How does a small protein cover a greasy, phenylalanine-rich surface while also accommodating the polar and charged loops at its rim? That is the problem posed by this site on a resolvase, approached here with a 90-residue helical minibinder. Every structure and binding outcome below is computed, with nothing measured experimentally.

Target sequence: MRIYAYIRINPNIDDLQKEKESFISVLASFNHKIHPNRIIIELVSVDKSITIRNIFFNLINYSLEEGDFLIVKGIDCLGNSFKEILSTIILIEKKKIKLIILDYANGELKGDIKNSFIHFIEMGFFFEKLFISDQSVQKNYRLSKKVGRPEKLTNDQKQDVINKFKKGFSVYSLAKDLAVSRTVIQRVIEKSND

Starting binder: SRAEELVREGALRFRPARTPLEQKQVLDLVLFAARKEMQRIERDGGDPEAERRAYRGLREALEVVAVLVPGFTAEDIERTIEAFRRRYRR

Folding the sequences together gives this model.
């Protein structure tokens, strides 16, 4: 049985070494058998999708095997939104990897712990709605579904397009996923080469 | 008021946080959502109106926390907002 531990740390954090040591200390109090080479640290902002957190992406898709334990510090390690966090948990479960979220519980995310966690994330969706900062954006999205689609991508969406394109996603699939024209996607890709 | 409606909705849907861990978990949910929104606003150009709306949302969310977390006071709300404002650009 192998145990991997992962933490996402903001690249501009004031004291990176303190954050690393804090995580290692918590892991030691939890399980003394975690090999240092299996304690994985990624410097990436919390607003970045799993698809562009390269260390985590490679960990769950290529390094972890069925039956392995994955210990993450908090829910921010699993996604940049509550929807992505749930999608990541579903993927981990599908790969038959055993998940522990230390800031949530000291036990594997299954059975009663998982049921309580799903209820906890439901509360997260409630809070997330309080931060929808522009109801005109929400209204425009609904109108664009009736009339057409928005032709402008956010900076986060542009970065996601660039990274997915590098990983082999087609311009066509990216355009359909974001409900924009292929020209918008092509412009983003062309601008990234300048 | 909108805050009173949100507090009532939260209180009806969610049970109070009873342990120190549960209390931390509830606050961590709010701060996760707030940090993500502020970073998006900064990345999209730092629109002051969007920031004001996000801080309004943060206050509303912390008022719900005060219902769900025994001992989380109005003073804790103000302290949390001030600490968050100081650190969101890190």
């Amino acid at each position: 049985m192998r145990i991997y531990a992962y933490i996402r740390i903001n690249p501009n954090i004031d004291d990176l070494q303190k954050e690393k040591e804090s995580f290692i200390s918590v892991l030691a109090s939890f399980n003394h058998k975690i090999h240092p080479n299996r304690i994985i640290i990624e410097l990436v902002s919390v607003d970045k999708s799993i698809t562009i957190r390269n260390i985590f992406f490679n960990l769950i898709n290529y390094s972890l095997e069925e039956g392995d334990f994955l210990i993450v510090k908090g829910i921010d390690c699993l996604g940049n939104s509550f929807k992505e966090i749930l999608s990541t948990i579903i993927l981990i479960e599908k790969k038959k990897i055993k998940l522990i979220i230390l800031d949530y519980a000291n036990g594997e995310l299954k059975g009663d712990i998982k049921n309580s966690f799903i209820h906890f994330i439901e509360m997260g969706f409630f809070f997330e709605k309080l931060f929808i900062s522009d109801q005109s954006v929400q209204k425009n999205y609904r109108l664009s579904k009736k009339v057409g689609r928005p032709e402008k991508l956010t900076n986060d969406q542009k970065q996601d397009v660039i990274n997915k394109f590098k990983k082999g996603f087609s311009v066509y699939s990216l355009a359909k996923d974001l409900a924009v024209s292929r020209t918008v996607i092509q412009r983003v890709i062309e601008k990234s080469n300048d | 008021s909108r805050a009173e409606e949100l507090v009532r909705e939260g209180a009806l849907r969610f049970r109070p946080a009873r342990t120190p861990l549960e209390q931390k978990q509830v606050l961590d949910l709010v701060l996760f959502a707030a940090r993500k929104e502020m970073q998006r606003i900064e990345r999209d150009g730092g629109d002051p109106e969007a920031e004001r709306r996000a801080y309004r949302g943060l206050r509303e969310a912390l008022e719900v926390v005060a219902v769900l977390v025994p001992g989380f006071t109005a003073e804790d709300i103000e302290r949390t907002i001030e600490a968050f404002r100081r650190r969101y650009r890190r």

The binder's second helix supplies most of the starting interface, laying L29 and F32 against the target, with the first and third helices alongside. Mutations are always in the binder, and each variant is built on and compared with the working design, the best one so far.

Q: How would A33L change the binder's engagement with the target?

A: It strengthens predicted engagement. The small alanine in helix 2 touches only target F131, whereas leucine also reaches target F82, F127 and E128. The larger nonpolar side chain probably fills space among the aromatic rings. Some peripheral contacts disappear, while binder K36 gains a hydrogen bond to the backbone of target N80. A33L is carried forward.

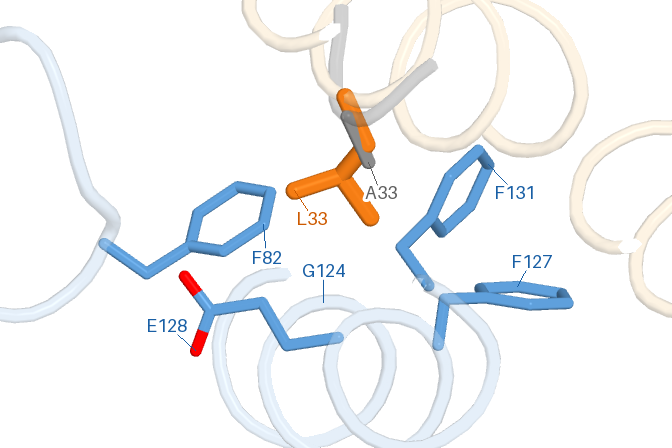
A33L, with the old side chain in gray, the new one in orange, and target F82, F127, E128 and F131 in blue. Dashes in these pictures mark polar contacts in a single prediction; the text follows the consensus of the predictions, so the two can differ.

Q: Are Q25R and Q39E together tolerated without loss of affinity?

A: Yes, and predicted affinity even improves. Both lie in helix 2. Arginine 25 preserves glutamine's hydrogen bond to the backbone of target Y104 and its packing against target Y104 and F120. Glutamate 39 keeps a hydrogen bond to target S45 and adds one to target N10, despite approaching the target's negatively charged D47. The added bond may help, but neither mutation can be credited alone. Both join the working design.

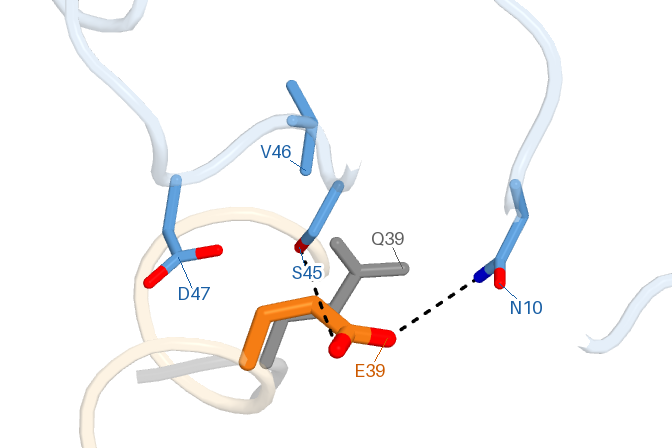
Q39E beside target N10, S45, V46 and D47.

Q: Could you tell me whether the variant with R25L and R43D loses or gains affinity?

A: It is predicted to lose affinity. Leucine 25 adds nonpolar contacts with target I75 and F117, but its side chain cannot hydrogen-bond to target Y104. Farther along helix 2, aspartate 43 replaces a salt bridge to target D47 with a negative charge near target D47 and D156. Either change could be costly, and neither is kept.

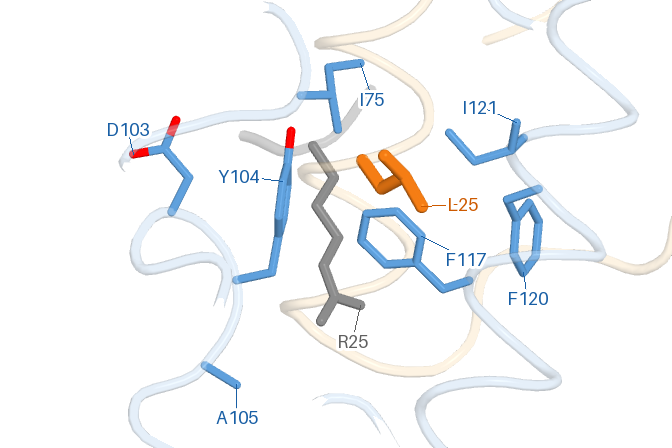
R25L among target I75, Y104, F117 and F120.

Q: Would one expect the K36H variant to bind less well than the working design?

A: Yes, much weaker binding is expected. The lysine in helix 2 lies against target D47 and N80. Histidine contacts target V46 and hydrogen-bonds to the N80 backbone, but leaves D47, while binder F32 loses target V46, N80 and S81. A shorter, mostly neutral ring may suit this acidic spot poorly and disturb the neighboring packing. Lysine stays.

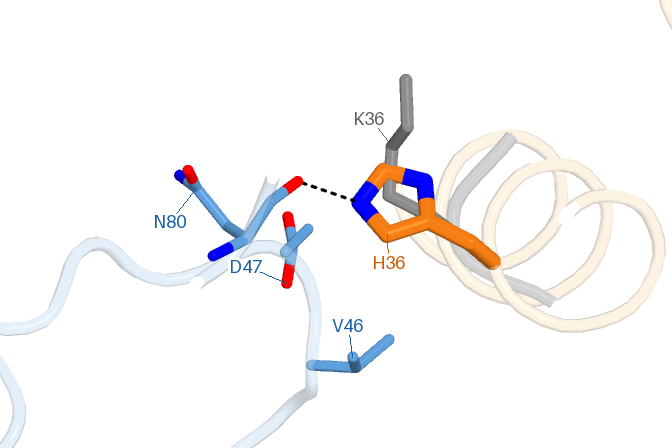
K36H near target V46, D47 and N80.

Q: So if I introduce E42L, does binding go down?

A: No, predicted binding goes up. Neither side chain at this helix 2 position makes a lasting contact with the target. Elsewhere, binder L68 gains target F127 and binder F32 loses target S81. Leucine might favor the helix or remove unhelpful negative charge, but the contacts offer no clear explanation. E42L enters the working design.

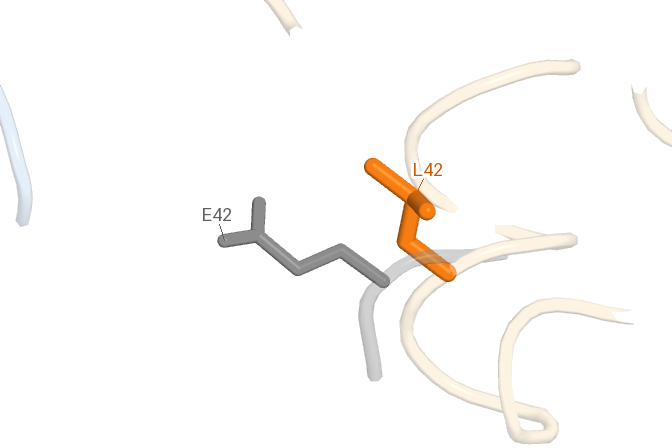
E42L, with no target residue close enough to be drawn.

Q: What would A54Y do to engagement with the target?

A: It weakens modelled engagement. The alanine in helix 3 only grazes target F131, while tyrosine rests against it. That added contact does not explain the decline, although a bulky ring may be awkward to accommodate here. Alanine is retained.

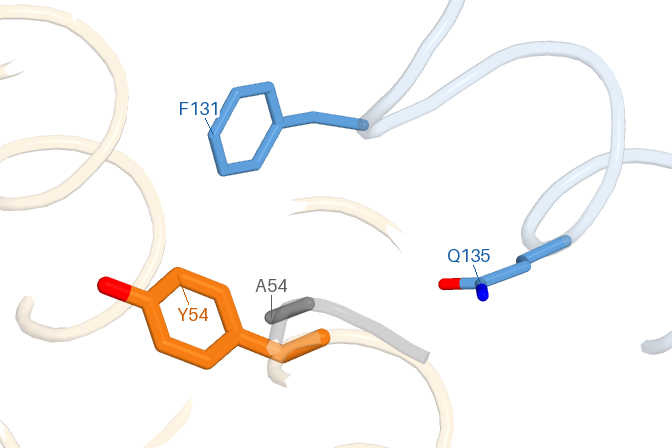
A54Y beside target F131 and Q135.

Q: Can the binder take L33M without losing affinity?

A: No, predicted affinity falls. Methionine keeps target F82, E128 and F131 but loses F127. The binder shifts on the target, and its L68 also parts from F127. Leucine's branched shape seems to fit these rings better than an unbranched, flexible chain, so leucine remains.

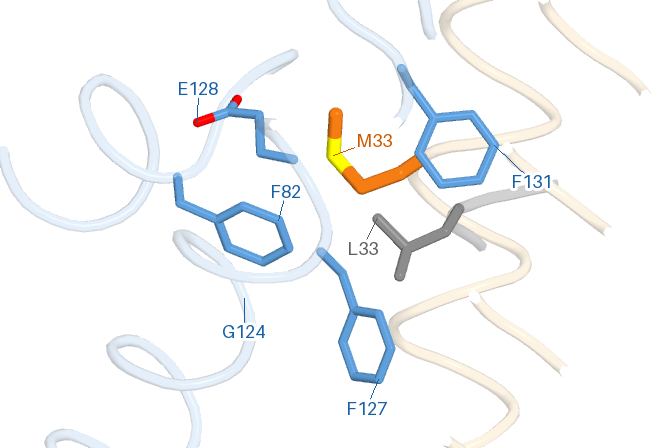
L33M among target F82, F127, E128 and F131.

Q: Does a variant combining R25L and V64I gain or lose affinity against the working design?

A: It loses a great deal of predicted affinity. Leucine 25 again gains target F117 at the expense of the hydrogen bond to target Y104. In helix 3, valine 64 touches target F126 and F127, but isoleucine holds only F127. The binder settles differently, separating its L29 from target F120 and its A34 from target F131. Both variants containing R25L fare worse, which suggests that the hydrogen bond matters, though neither isolates it. The pair is dropped.

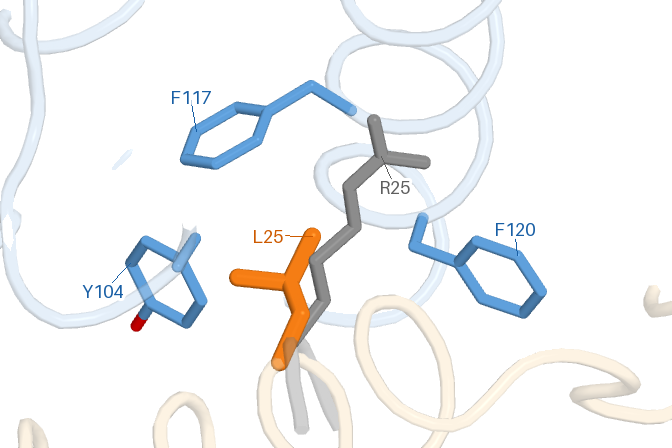
R25L near target Y104, F117 and F120, with the old binder laid onto the new pose.

Q: Should we anticipate weaker binding from E39R together with R53E?

A: Yes, far weaker binding is predicted. Arginine 39 has no lasting target contact, giving up glutamate's hydrogen bond to target N10 and its packing with V46 and D47, even though a positive charge might seem suited to D47. In helix 3, arginine 53 has no regular partner, and glutamate merely brushes target S133 and Q138. Binder F32 also loses target V46, I75 and D76. A loosened hold around helix 2 is a plausible cause, but the two mutations cannot be separated. Neither is adopted.

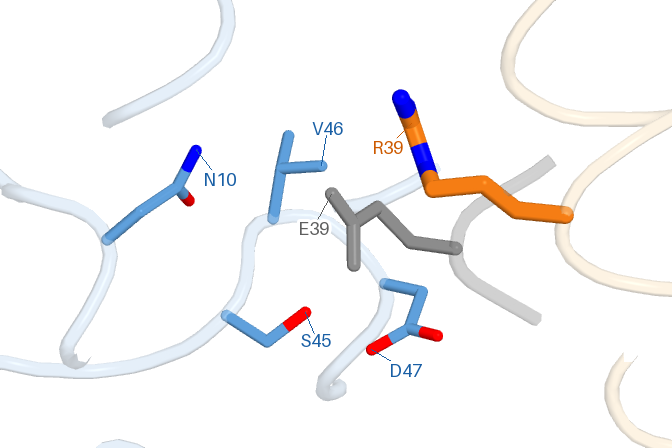
E39R beside target N10, S45, V46 and D47.

Q: If I make R53L, does binding drop?

A: No, computed binding holds about steady. Neither arginine nor leucine engages the target consistently, so there appears to be little to gain or lose through this swap. The working design keeps arginine.

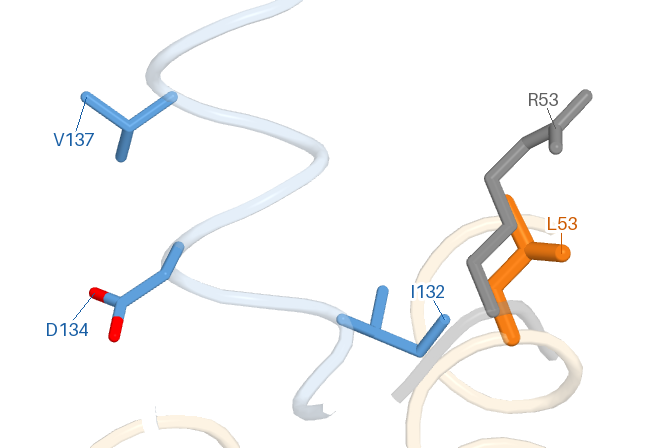
R53L near target I132, D134 and V137.

Q: How would R90V affect the binder's hold on the target?

A: It weakens the predicted hold. The arginine at the binder's C-terminus just skims target N12, and valine finds no stable partner. Binder L68 also loses target F127, so the effect may be indirect; the local contacts explain little. Arginine stays.

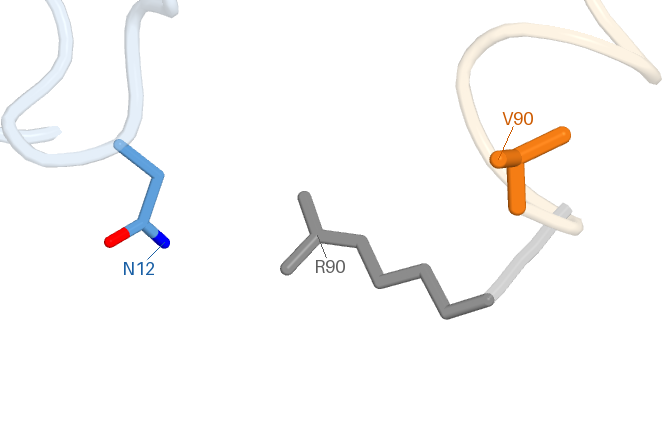
R90V near target N12.

Q: Is E9W tolerated with affinity intact?

A: No, modelled affinity is reduced. In helix 1, glutamate and tryptophan both lie against target F126, and binder F32 regains target S81. The large ring acquires no new steady partner, and the contacts leave the loss unexplained. The mutation is set aside.

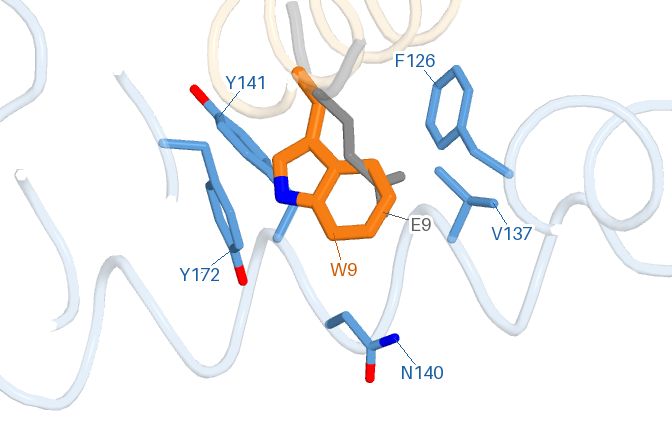
E9W near target F126, V137, N140, Y141 and Y172, with the old binder laid onto the new pose.

Q: Could you say whether the R13F variant gains or loses affinity?

A: It loses predicted affinity. Phenylalanine in helix 1 removes a positive charge near target K129 and contacts target E122, which looks attractive locally. Other contacts form too, including binder F14 with target F127. However, binder V64 loses target F126 and binder L68 loses F127, so poorer packing by helix 3 may outweigh the gains. Arginine is retained.

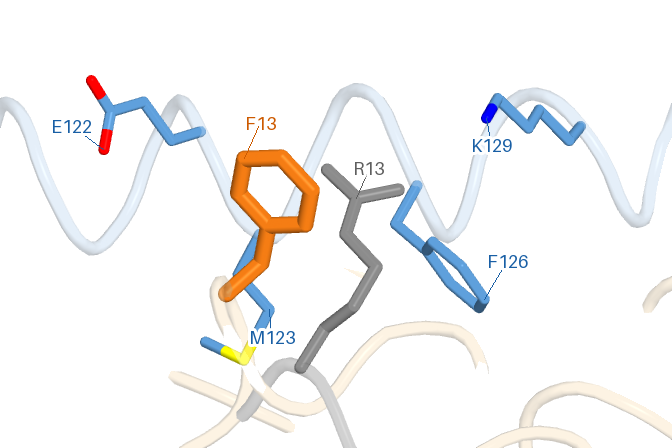
R13F among target E122, M123, F126 and K129.

Q: Would one expect R53K to bind less well than the working design?

A: Yes, weaker binding is expected. Lysine preserves the charge and, unlike arginine, settles against target D134. Binder F32 regains target S81, while binder L68 loses target F127. Since leucine is tolerated here, a specific need for arginine is unlikely, and the cause remains unclear. R53K is not kept.

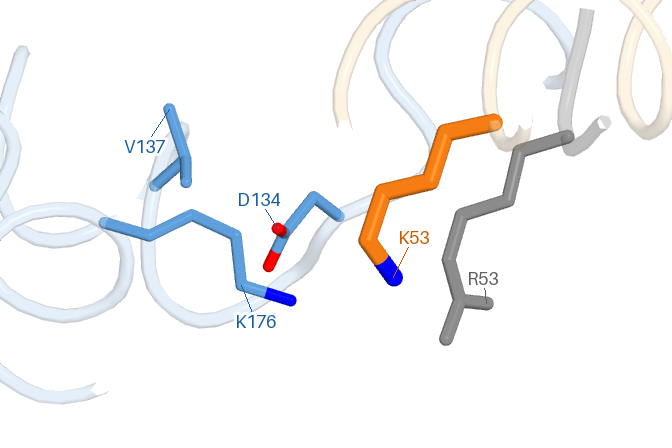
R53K near target D134, V137 and K176.

Q: And if I introduce L33N, does binding go down?

A: Yes, predicted binding drops. Asparagine retains target E128 and F131 but loses F82 and F127. Binder K36 gains a salt bridge to target E128 and a hydrogen bond to the target N80 backbone, yet binder L58 and L68 lose their aromatic partners. A polar amide probably suits this greasy space poorly. Leucine, the only side chain tried here that reaches target F127, stays.

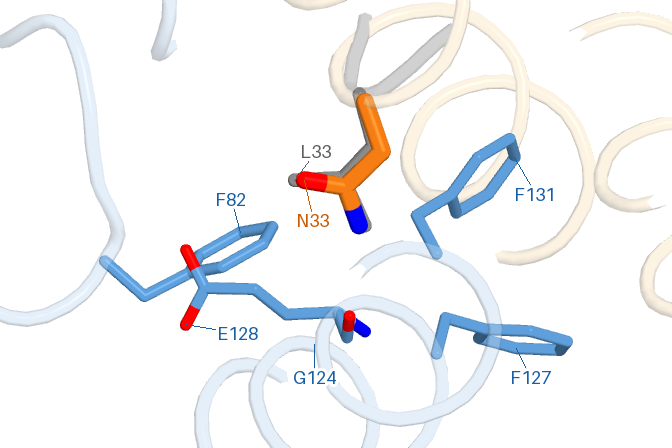
L33N among target F82, F127, E128 and F131.

The best design overall carries A33L, Q25R, Q39E and E42L. It is predicted to bind far better than the starting binder, and its interface is modelled with confidence.

Final binder: SRAEELVREGALRFRPARTPLEQKRVLDLVLFLARKEMERILRDGGDPEAERRAYRGLREALEVVAVLVPGFTAEDIERTIEAFRRRYRR

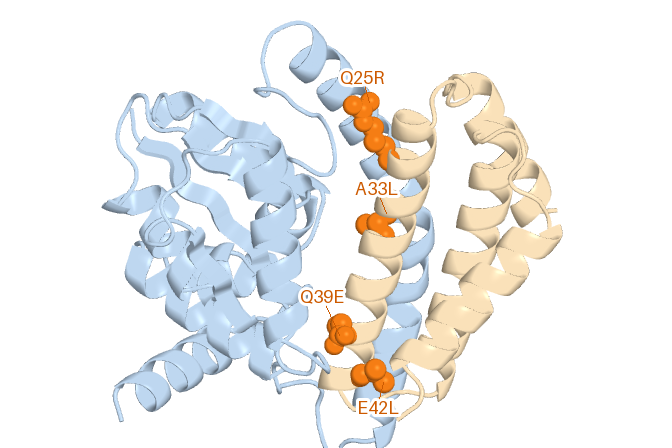
The final complex, with the target in pale blue, the binder in pale orange and the side chains that differ from the start as orange spheres.

The predictions favor a nonpolar face on helix 2, with binder V26, L29, V30, F32 and L33 covering the surface around target F82, F120, M123, F127 and F131. Binder F14 and the aliphatic L58, A61, V64, V65 and L68 of helix 3 extend that cover. Shape appears to matter at binder position 33, where leucine does better than alanine, methionine or asparagine.

At the rim, they favor polar binder residues: a hydrogen-bond donor at 25 for the backbone of target Y104, lysine at 36 beside target D47 and N80, an acceptor such as glutamate at 39 for target N10, and arginine at 43 for target D47 and D156. The evidence for 25, 39 and 43 comes only from paired mutations. Away from the main contacts, leucine at 42 and arginine at 90 are preferred for unclear reasons. The predictions argue against adding aromatic bulk at binder positions 9, 13 or 54, and against changes that loosen binder F32 or pull binder L68 away from target F127.